The nanobody covers a mostly helical surface of Cmr5, a bacterial protein associated with type III-B CRISPR systems. The patch combines greasy methionine and leucine side chains with polar side chains and backbone groups available for hydrogen bonds.

Target sequence: MTHPTLEQQRAQNAWDVSANYDKELVNIAKGLPALIMNSGLMQVLAFCHDKGGKHEKVATDLRQWLSTRRIGELNNADFNAVMQALLNAKPHDYQRINAEAFAWLKWLRQMAAARVKQ

Starting nanobody: QVQLVETGGGLVQPGGSLRLSCTASGFPISTGFMNWVRQAPGKGLEWLSGIFGKKGWTYYADSVKGRFTISRDNAKNTLYLQMNSLQPDDTAVYFCAKPANGIFSRHMLSEADFYWGQGTQVTVSS

Predicted structure:
């Protein structure tokens, strides 16, 4: 058996973390890409952390995935560590982290929706 | 209309202290990511500190950590920067800033949309 591709790893992680997503978590996940495009990754993670609850659950799952990619100094899923890593990221690494967030969220919104049948 | 007005700059001796204020209008500062940024003569923008969220999470550049303290008074809609142990290389125009669209990294200030104040001059000189 060959090693899974990065896309397969993204999809598998998204499937696993969304196992117990309810409709509200699915809706949050579906909305995050637009929020990130409009407000930026750092602001959206901070908003979710401040709001807490289900927003923070989805944001935590995103931070956990991003930390596995180890881009720049982002190797710890803790909120403060991720914010510090983004704050200090050079443009190339910021762009890579941002792209990774979108690539993973594409799978999360699809996988989460598949788990909740309306 | 978003407006930001900085005050409190001035001339100070090395080792001295100043407190900068930024009065915001057009939005509640408790809902935004508020920042202090400075520009030394002939240099680019340098992010110093930020505060966000209802709980007031704070972040600092290493160059000012331990010397500067960001705070705010949400009732007065005012952001503060307490600056201690000032040195000549702290001489700069100091701005408060709010991201307009939320894209932010300390290395991307020139590429981010921010609402800026007019700035307040801080001069540290013997």
């Amino acid at each position: 058996m060959t090693h899974p591709t990065l896309e397969q790893q993204r999809a598998q992680n998204a499937w696993d973390v969304s196992a117990n997503y309810d409709k509200e978590l699915v809706n949050i996940a579906k909305g995050l890409p637009a929020l990130i495009m409009n407000s930026g990754l750092m602001q959206v993670l901070a908003f979710c952390h401040d709001k807490g609850g289900k927003h923070e659950k989805v944001a935590t799952d995103l931070r956990q995935w991003l930390s596995t990619r180890r881009i720049g100094e982002l190797n710890n899923a803790d909120f403060n560590a991720v914010m510090q890593a983004l704050l200090n990221a050079k443009p190339h690494d910021y762009q890579r982290i941002n792209a990774e967030a979108f690539a993973w969220l594409k799978w999360l919104r699809q996988m989460a929706a598949a788990r909740v049948k309306q | 209309q978003v407006q930001l007005v900085e005050t409190g700059g001035g001339l100070v001796q090395p080792g001295g202290s100043l407190r900068l204020s930024c009065t915001a209008s057009g939005f509640p500062i408790s809902t935004g990511f508020m920042n202090w940024v400075r520009q030394a003569p002939g240099k680019g923008l340098e992010w110093l500190s930020g505060i966000f969220g209802k709980k007031g999470w704070t972040y600092y550049a290493d160059s000012v950590k331990g010397r500067f303290t960001i705070s705010r008074d949400n009732a007065k809609n005012t952001l503060y920067l307490q600056m201690n142990s000032l040195q000549p290389d702290d001489t700069a125009v100091y701005f408060c800033a709010k991201p307009a669209n939320g894209i932010f990294s300390r290395h991307m200030l020139s590429e981010a949309d921010f609402y800026w104040g007019q700035g307040t001059q801080v001069t540290v000189s013997s």

Residues are numbered sequentially along each chain, without an antibody numbering scheme. Each mutant is made from the best design so far, called the template, and compared with it. All structures and outcomes here reflect how a computational model sees the interface, and none was measured in a laboratory.

## Y59→F and N101→D

The first mutant removes the hydroxyl from Y59 in the binder's CDR2 and puts a negative charge at N101 in CDR3. Y59 rests against target M83 and L87, while N101 only grazes target N38, S39 and G40.

The pair is predicted to be harmful, and the starting design remains the template. The mutant cannot be placed reliably on the target, so there are no new contacts to interpret. Either the missing hydroxyl or the added charge could be responsible.

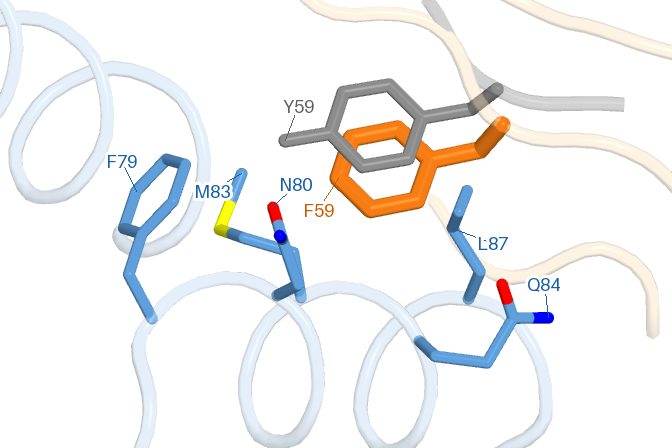
Y59→F is shown with the old side chain in gray, the new one in orange, and target F79, N80, M83, Q84 and L87 in blue. These views use one predicted model apiece and draw its polar contacts as dashes; only those that persist from model to model count as bonds in the text.

## H107→Q

Binder H107, in CDR3, hydrogen-bonds to the backbone of target N88 and lies against N88, A89 and K90. Glutamine offers similar polar groups without the ring.

Predicted binding is reduced, and histidine stays. The modelled complex is uncertain, but the result suggests that an ability to form hydrogen bonds is not enough here.

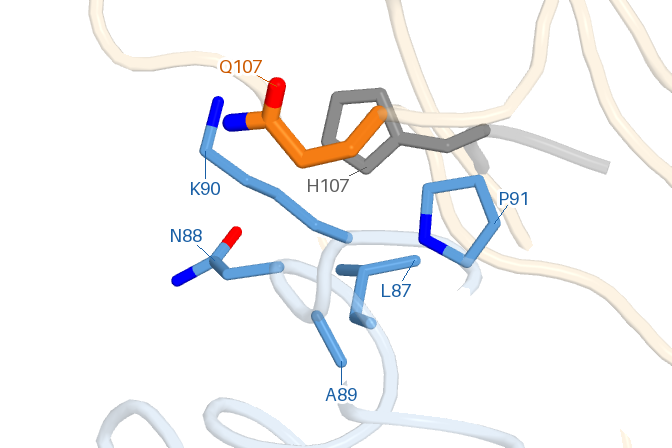
H107→Q is shown beside the target stretch from L87 to P91.

## N101→A and M108→G

Both mutations trim CDR3 side chains. Binder N101 brushes target N38, S39 and G40, whereas M108 sits on target P91 and Y94.

Together they are predicted to weaken binding, and neither is kept. No dependable binding arrangement emerges. Glycine would remove a hydrophobic contact and loosen the loop, a plausible cause, although this mutant cannot separate the two mutations.

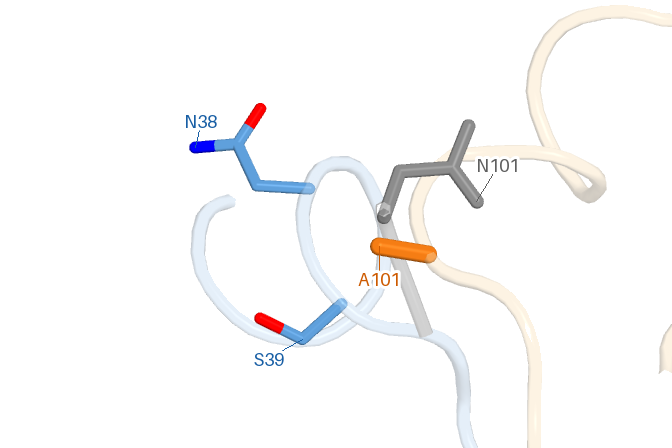
N101→A is shown near target N38 and S39.

## P99→M

Binder P99, early in CDR3, makes only glancing contact with target Q43. Methionine replaces its backbone-constraining ring with a long, flexible chain.

The mutation is predicted to be harmful and is dropped. The nanobody's placement becomes uncertain, which so faint a contact does little to explain. Proline may matter for the shape of the loop.

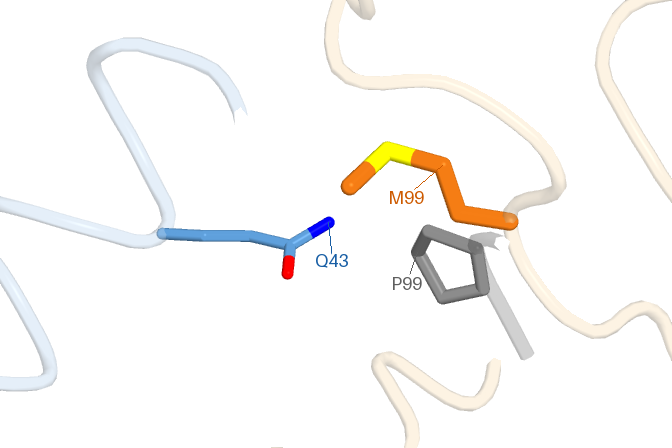
P99→M is shown with target Q43.

## H107→M

Here methionine replaces binder H107, the ring that lies along target N88, A89 and K90 and bonds to the N88 backbone.

Predicted binding is greatly reduced, so the template stands. There is no trustworthy structure to inspect, but methionine's side chain cannot donate that hydrogen bond. Since glutamine also falls short, though less severely, the site probably favors polarity and a flat ring together.

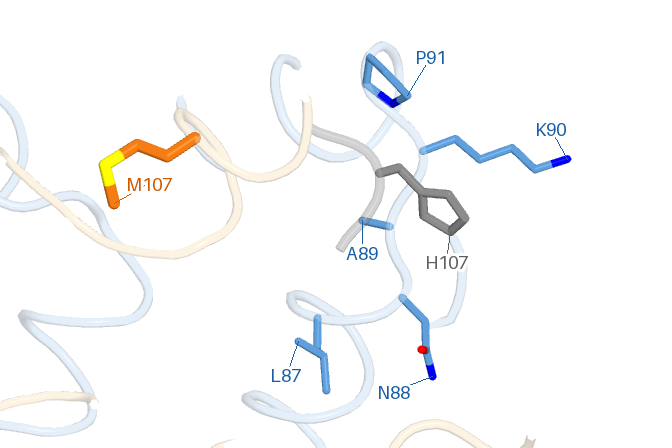
H107→M, laid onto the earlier design's pose, is shown with target L87, N88, A89, K90 and P91.

## G102→P

Binder G102, in CDR3, forms a backbone-to-backbone hydrogen bond with target S39. Proline restricts the backbone and has no amide hydrogen to donate.

This mutation is predicted to be helpful, and the mutant becomes the template. P102 rests against target N38 and S39 in place of the hydrogen bond. Elsewhere, binder F33 gains contact with target M83, binder F52 with target L87, and binder K55 with target D50, while binder S105 loses its bond to the target L87 backbone. Added packing or a stiffer loop may account for the gain in this particular template.

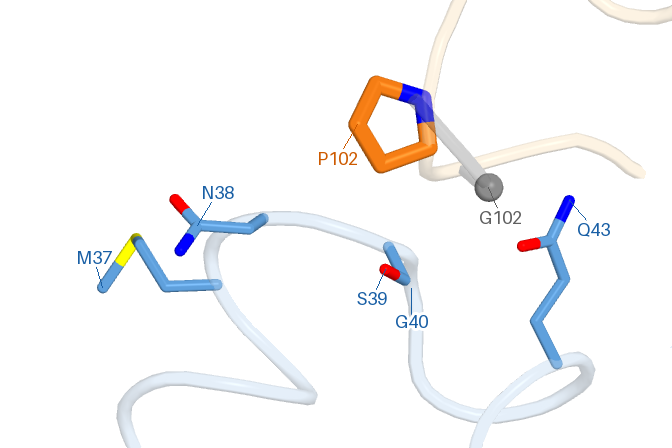
G102→P is shown among target M37, N38, S39, G40 and Q43.

## R106→Q

In CDR3, binder R106 lies against target L87 and N88, bonding backbone to backbone with L87 and also hydrogen-bonding to N88. Glutamine is shorter and uncharged.

The exchange is predicted to weaken binding severely, and arginine is retained. The mutant has no well-defined position on the target. Glutamine could in principle make the same backbone bond, so the loss probably reflects arginine's reach, charge or side-chain hydrogen bonding.

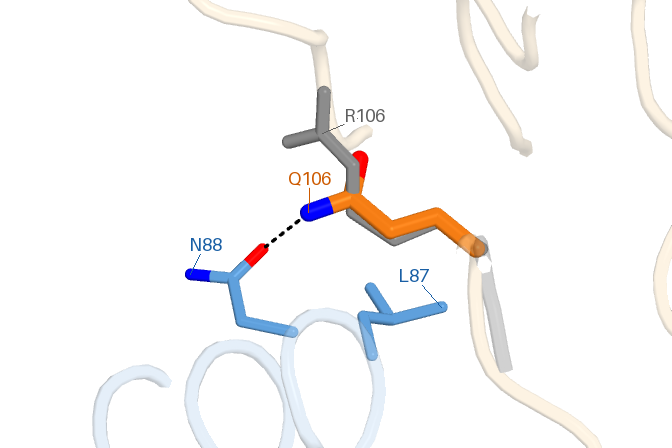
R106→Q is shown next to target L87 and N88.

## F33→L

Binder F33, in CDR1, contacts target M42, Q43, A46 and M83. Leucine keeps the hydrophobic character in a smaller, branched form.

It is predicted to be very harmful and is not carried forward. With no reliable complex to examine, a reasonable inference is that leucine cannot cover the surface that the broad ring spans.

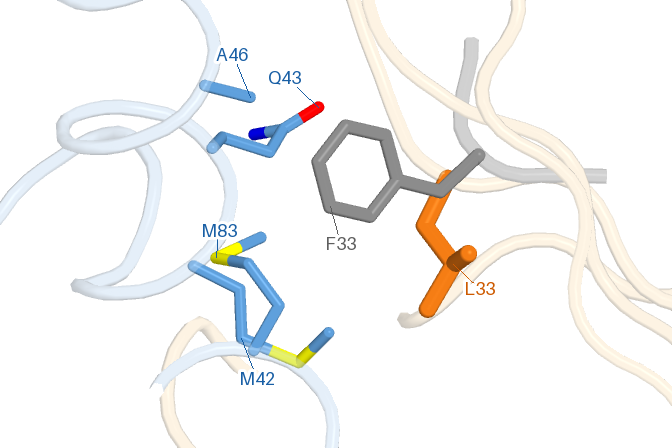
F33→L is shown with target M42, Q43, A46 and M83.

## F52→I

Binder F52, in CDR2, touches target M42 and L87 in the current template. Isoleucine likewise trades an aromatic ring for a smaller aliphatic group.

Predicted binding is greatly improved, making this the new template. I52 settles against target M42, Q43 and M83. Meanwhile binder F33 loses contact with target A46 and M83, and binder F104 no longer packs against target M42. A compact side chain probably fits these helices better. Notice that similar substitutions at binder positions 33 and 52 have opposite predicted effects on the same patch.

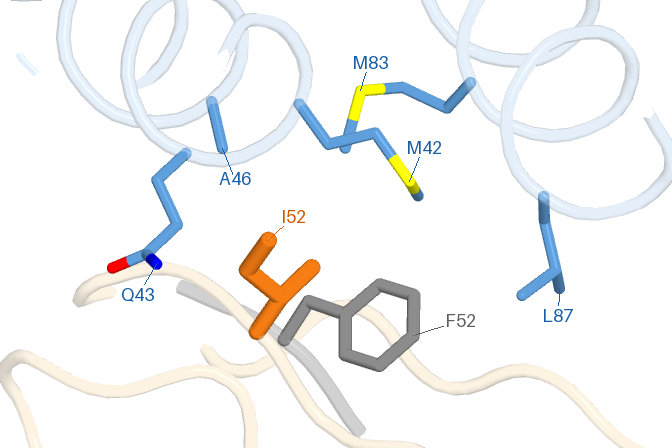
F52→I is shown facing target M42, Q43, A46, M83 and L87.

## S105→R

The small binder residue S105, in CDR3, touches target L87 and hydrogen-bonds to the backbone of A89. Arginine adds considerable bulk and a positive charge.

The mutation is predicted to weaken binding, so serine remains. R105 reaches target P91 instead, and binder F104 gains packing against target M42 and Y94. However, binder P102 loses target S39, and binder R106 loses its backbone bond to target L87 and its packing against N88. The larger residue appears to shift the loop out of its close fit.

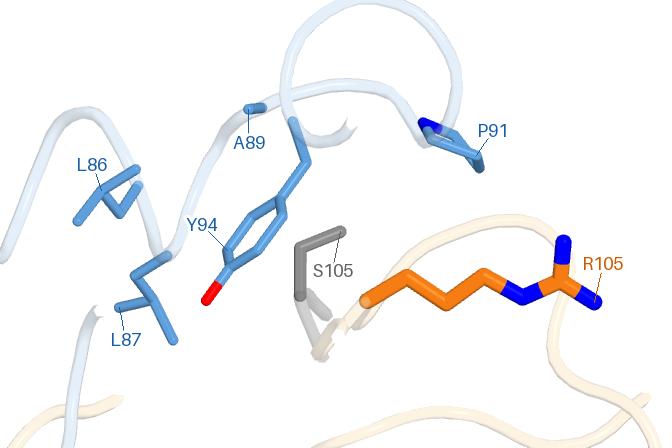
S105→R is shown with target L86, L87, A89, P91 and Y94.

## N101→A and P102→G

This mutant shortens binder N101, which now has no consistent target contact, and restores glycine at P102, which lies against target N38 and S39.

Predicted binding is essentially unchanged, and the template keeps N101 and P102. A101 also lacks a steady partner, while G102 makes a backbone-to-backbone bond with target G40. That bond may offset the lost packing. Proline might also matter less once I52 is present, or alanine might compensate for its removal.

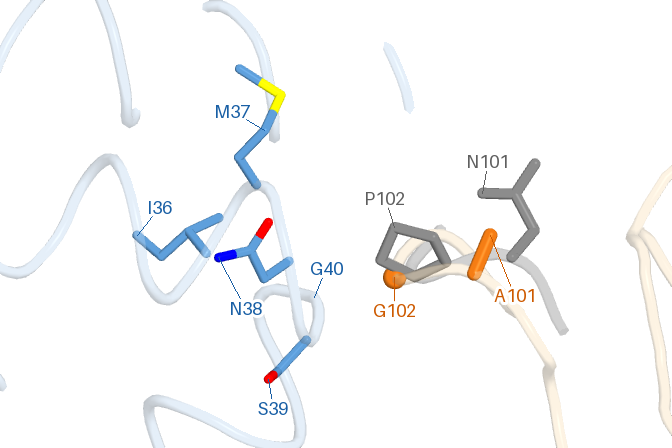
P102→G and N101→A are shown along target residues I36 to G40.

## D113→N and F114→L

Near the end of the binder's CDR3, one mutation removes a negative charge and the other replaces a ring with a smaller hydrophobic group. Neither D113 nor F114 touches the target consistently.

The pair is predicted to strengthen binding, and both mutations join the template. The new residues make no lasting target contact either, so contacts do not explain the gain. An effect on loop shape or overall charge is possible, and neither mutation can be credited alone.

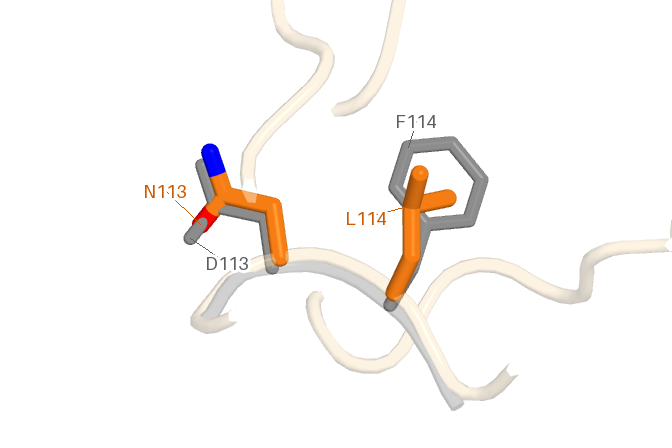
D113→N and F114→L are shown with no target residue close enough to draw.

## F104→L

Binder F104, in CDR3, only skims target M42, L86 and Y94. It is replaced by the smaller leucine.

Predicted binding is sharply reduced, and phenylalanine stays. L104 still brushes target M42 and Y94, binder S105 gains contact with target Y94, and binder P102 loses target N38. These modest shifts hardly explain so large an effect. The ring may support the conformation of CDR3 itself.

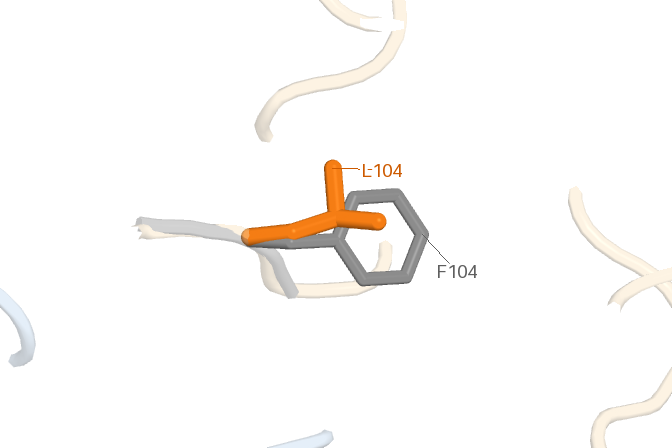
F104→L is shown without target residues, as none is near enough to draw.

## I52→L

Binder I52 sits against target M42, Q43 and M83. Leucine has the same size but branches farther from the backbone.

The swap is predicted to be harmless, with no clear advantage, so I52 is kept. L52 retains those contacts and adds target A46. Binder F33 loses target Q43, binder Y59 loses target Q84, and the backbone of binder K54 no longer bonds to target D50. The position seems to accept either shape of medium-sized aliphatic side chain.

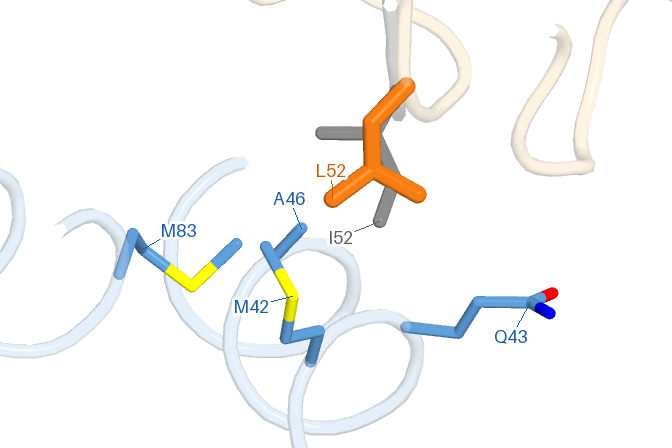
I52→L is shown against target M42, Q43, A46 and M83.

## K55→N

Binder K55, in CDR2, leans on target D50 and hydrogen-bonds to it through its own backbone. Asparagine is shorter and neutral.

Predicted binding is about unchanged, and the template keeps lysine. N55 preserves these interactions and adds a hydrogen bond to target D50. Lysine's charge thus seems dispensable, perhaps because the backbone does the main work or the new bond compensates.

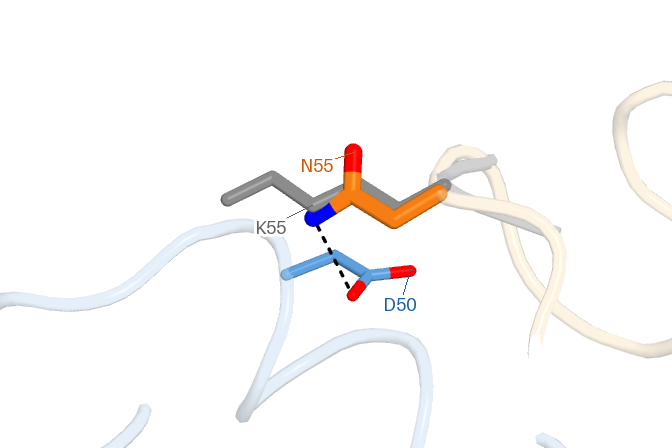
K55→N is shown beside target D50.

## F33→Y and W57→I

Binder F33, which rests on target M42 and Q43, gains a hydroxyl. Isoleucine replaces binder W57 in CDR2, which contacts target H49 and F79 and hydrogen-bonds to D50.

The combination is predicted to be harmful and is set aside. Y33 keeps the same partners, but I57 touches only target F79. The backbone bond from binder K55 to target D50 also disappears, as does the contact of binder Y59 with target Q84. Losing tryptophan's broad, hydrogen-bonding ring is a likely cause, though a cost from tyrosine cannot be excluded.

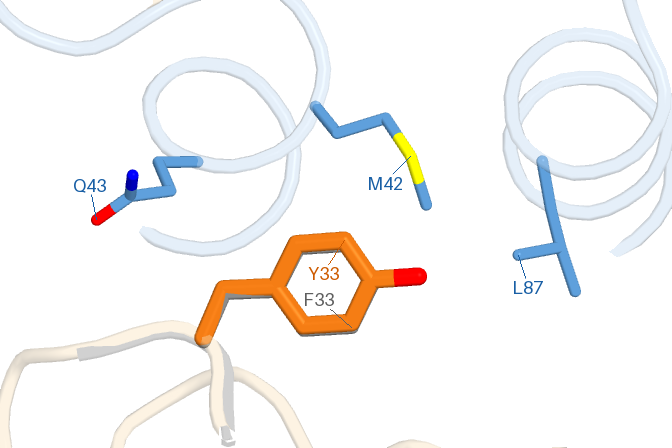
F33→Y is shown with target M42, Q43 and L87.

## The final design

The best design overall carries F52→I, G102→P, D113→N and F114→L. Its predicted binding is greatly improved over the start, and its interface is modelled with confidence.

Final nanobody: QVQLVETGGGLVQPGGSLRLSCTASGFPISTGFMNWVRQAPGKGLEWLSGIIGKKGWTYYADSVKGRFTISRDNAKNTLYLQMNSLQPDDTAVYFCAKPANPIFSRHMLSEANLYWGQGTQVTVSS

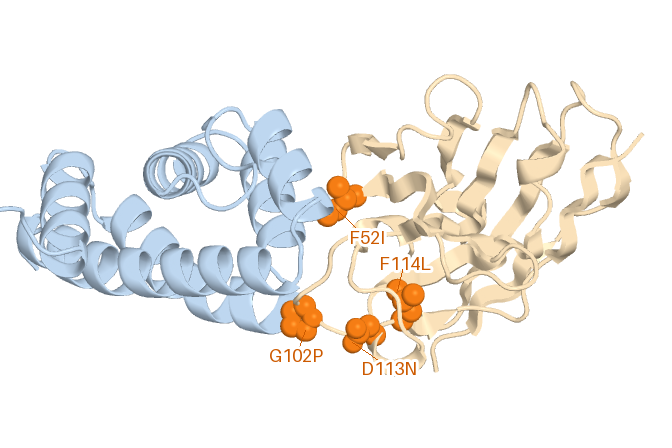
The whole final complex is shown with the target in pale blue, the binder in pale orange, and side chains that differ from the start as orange spheres.

The predictions favor a hydrophobic center over target M42, Q43, M83 and L87. On the binder, this means phenylalanine at 33 and isoleucine or leucine at 52, supported by Y59 and framework W47. Beside it, binder W57 and the backbone at 54 and 55 engage target D50, with either lysine or asparagine acceptable at 55.

Along target L87 to Y94, they favor a closely fitted CDR3 with a small serine at 105, arginine at 106 and histidine at 107, flanked by hydrophobic I103 and M108. Proline at binder position 102 suits target N38 and S39, although glycine does about as well alongside A101. Binder N113 and L114 are favored as a pair despite lacking steady target contacts.

The predictions argue most strongly against leucine at binder positions 33 and 104, glutamine at 106 and methionine at 107. They also discourage arginine at 105, glutamine at 107 and methionine at 99. Changes to binder W57, Y59 and M108 deserve caution, though each was tested only alongside another mutation.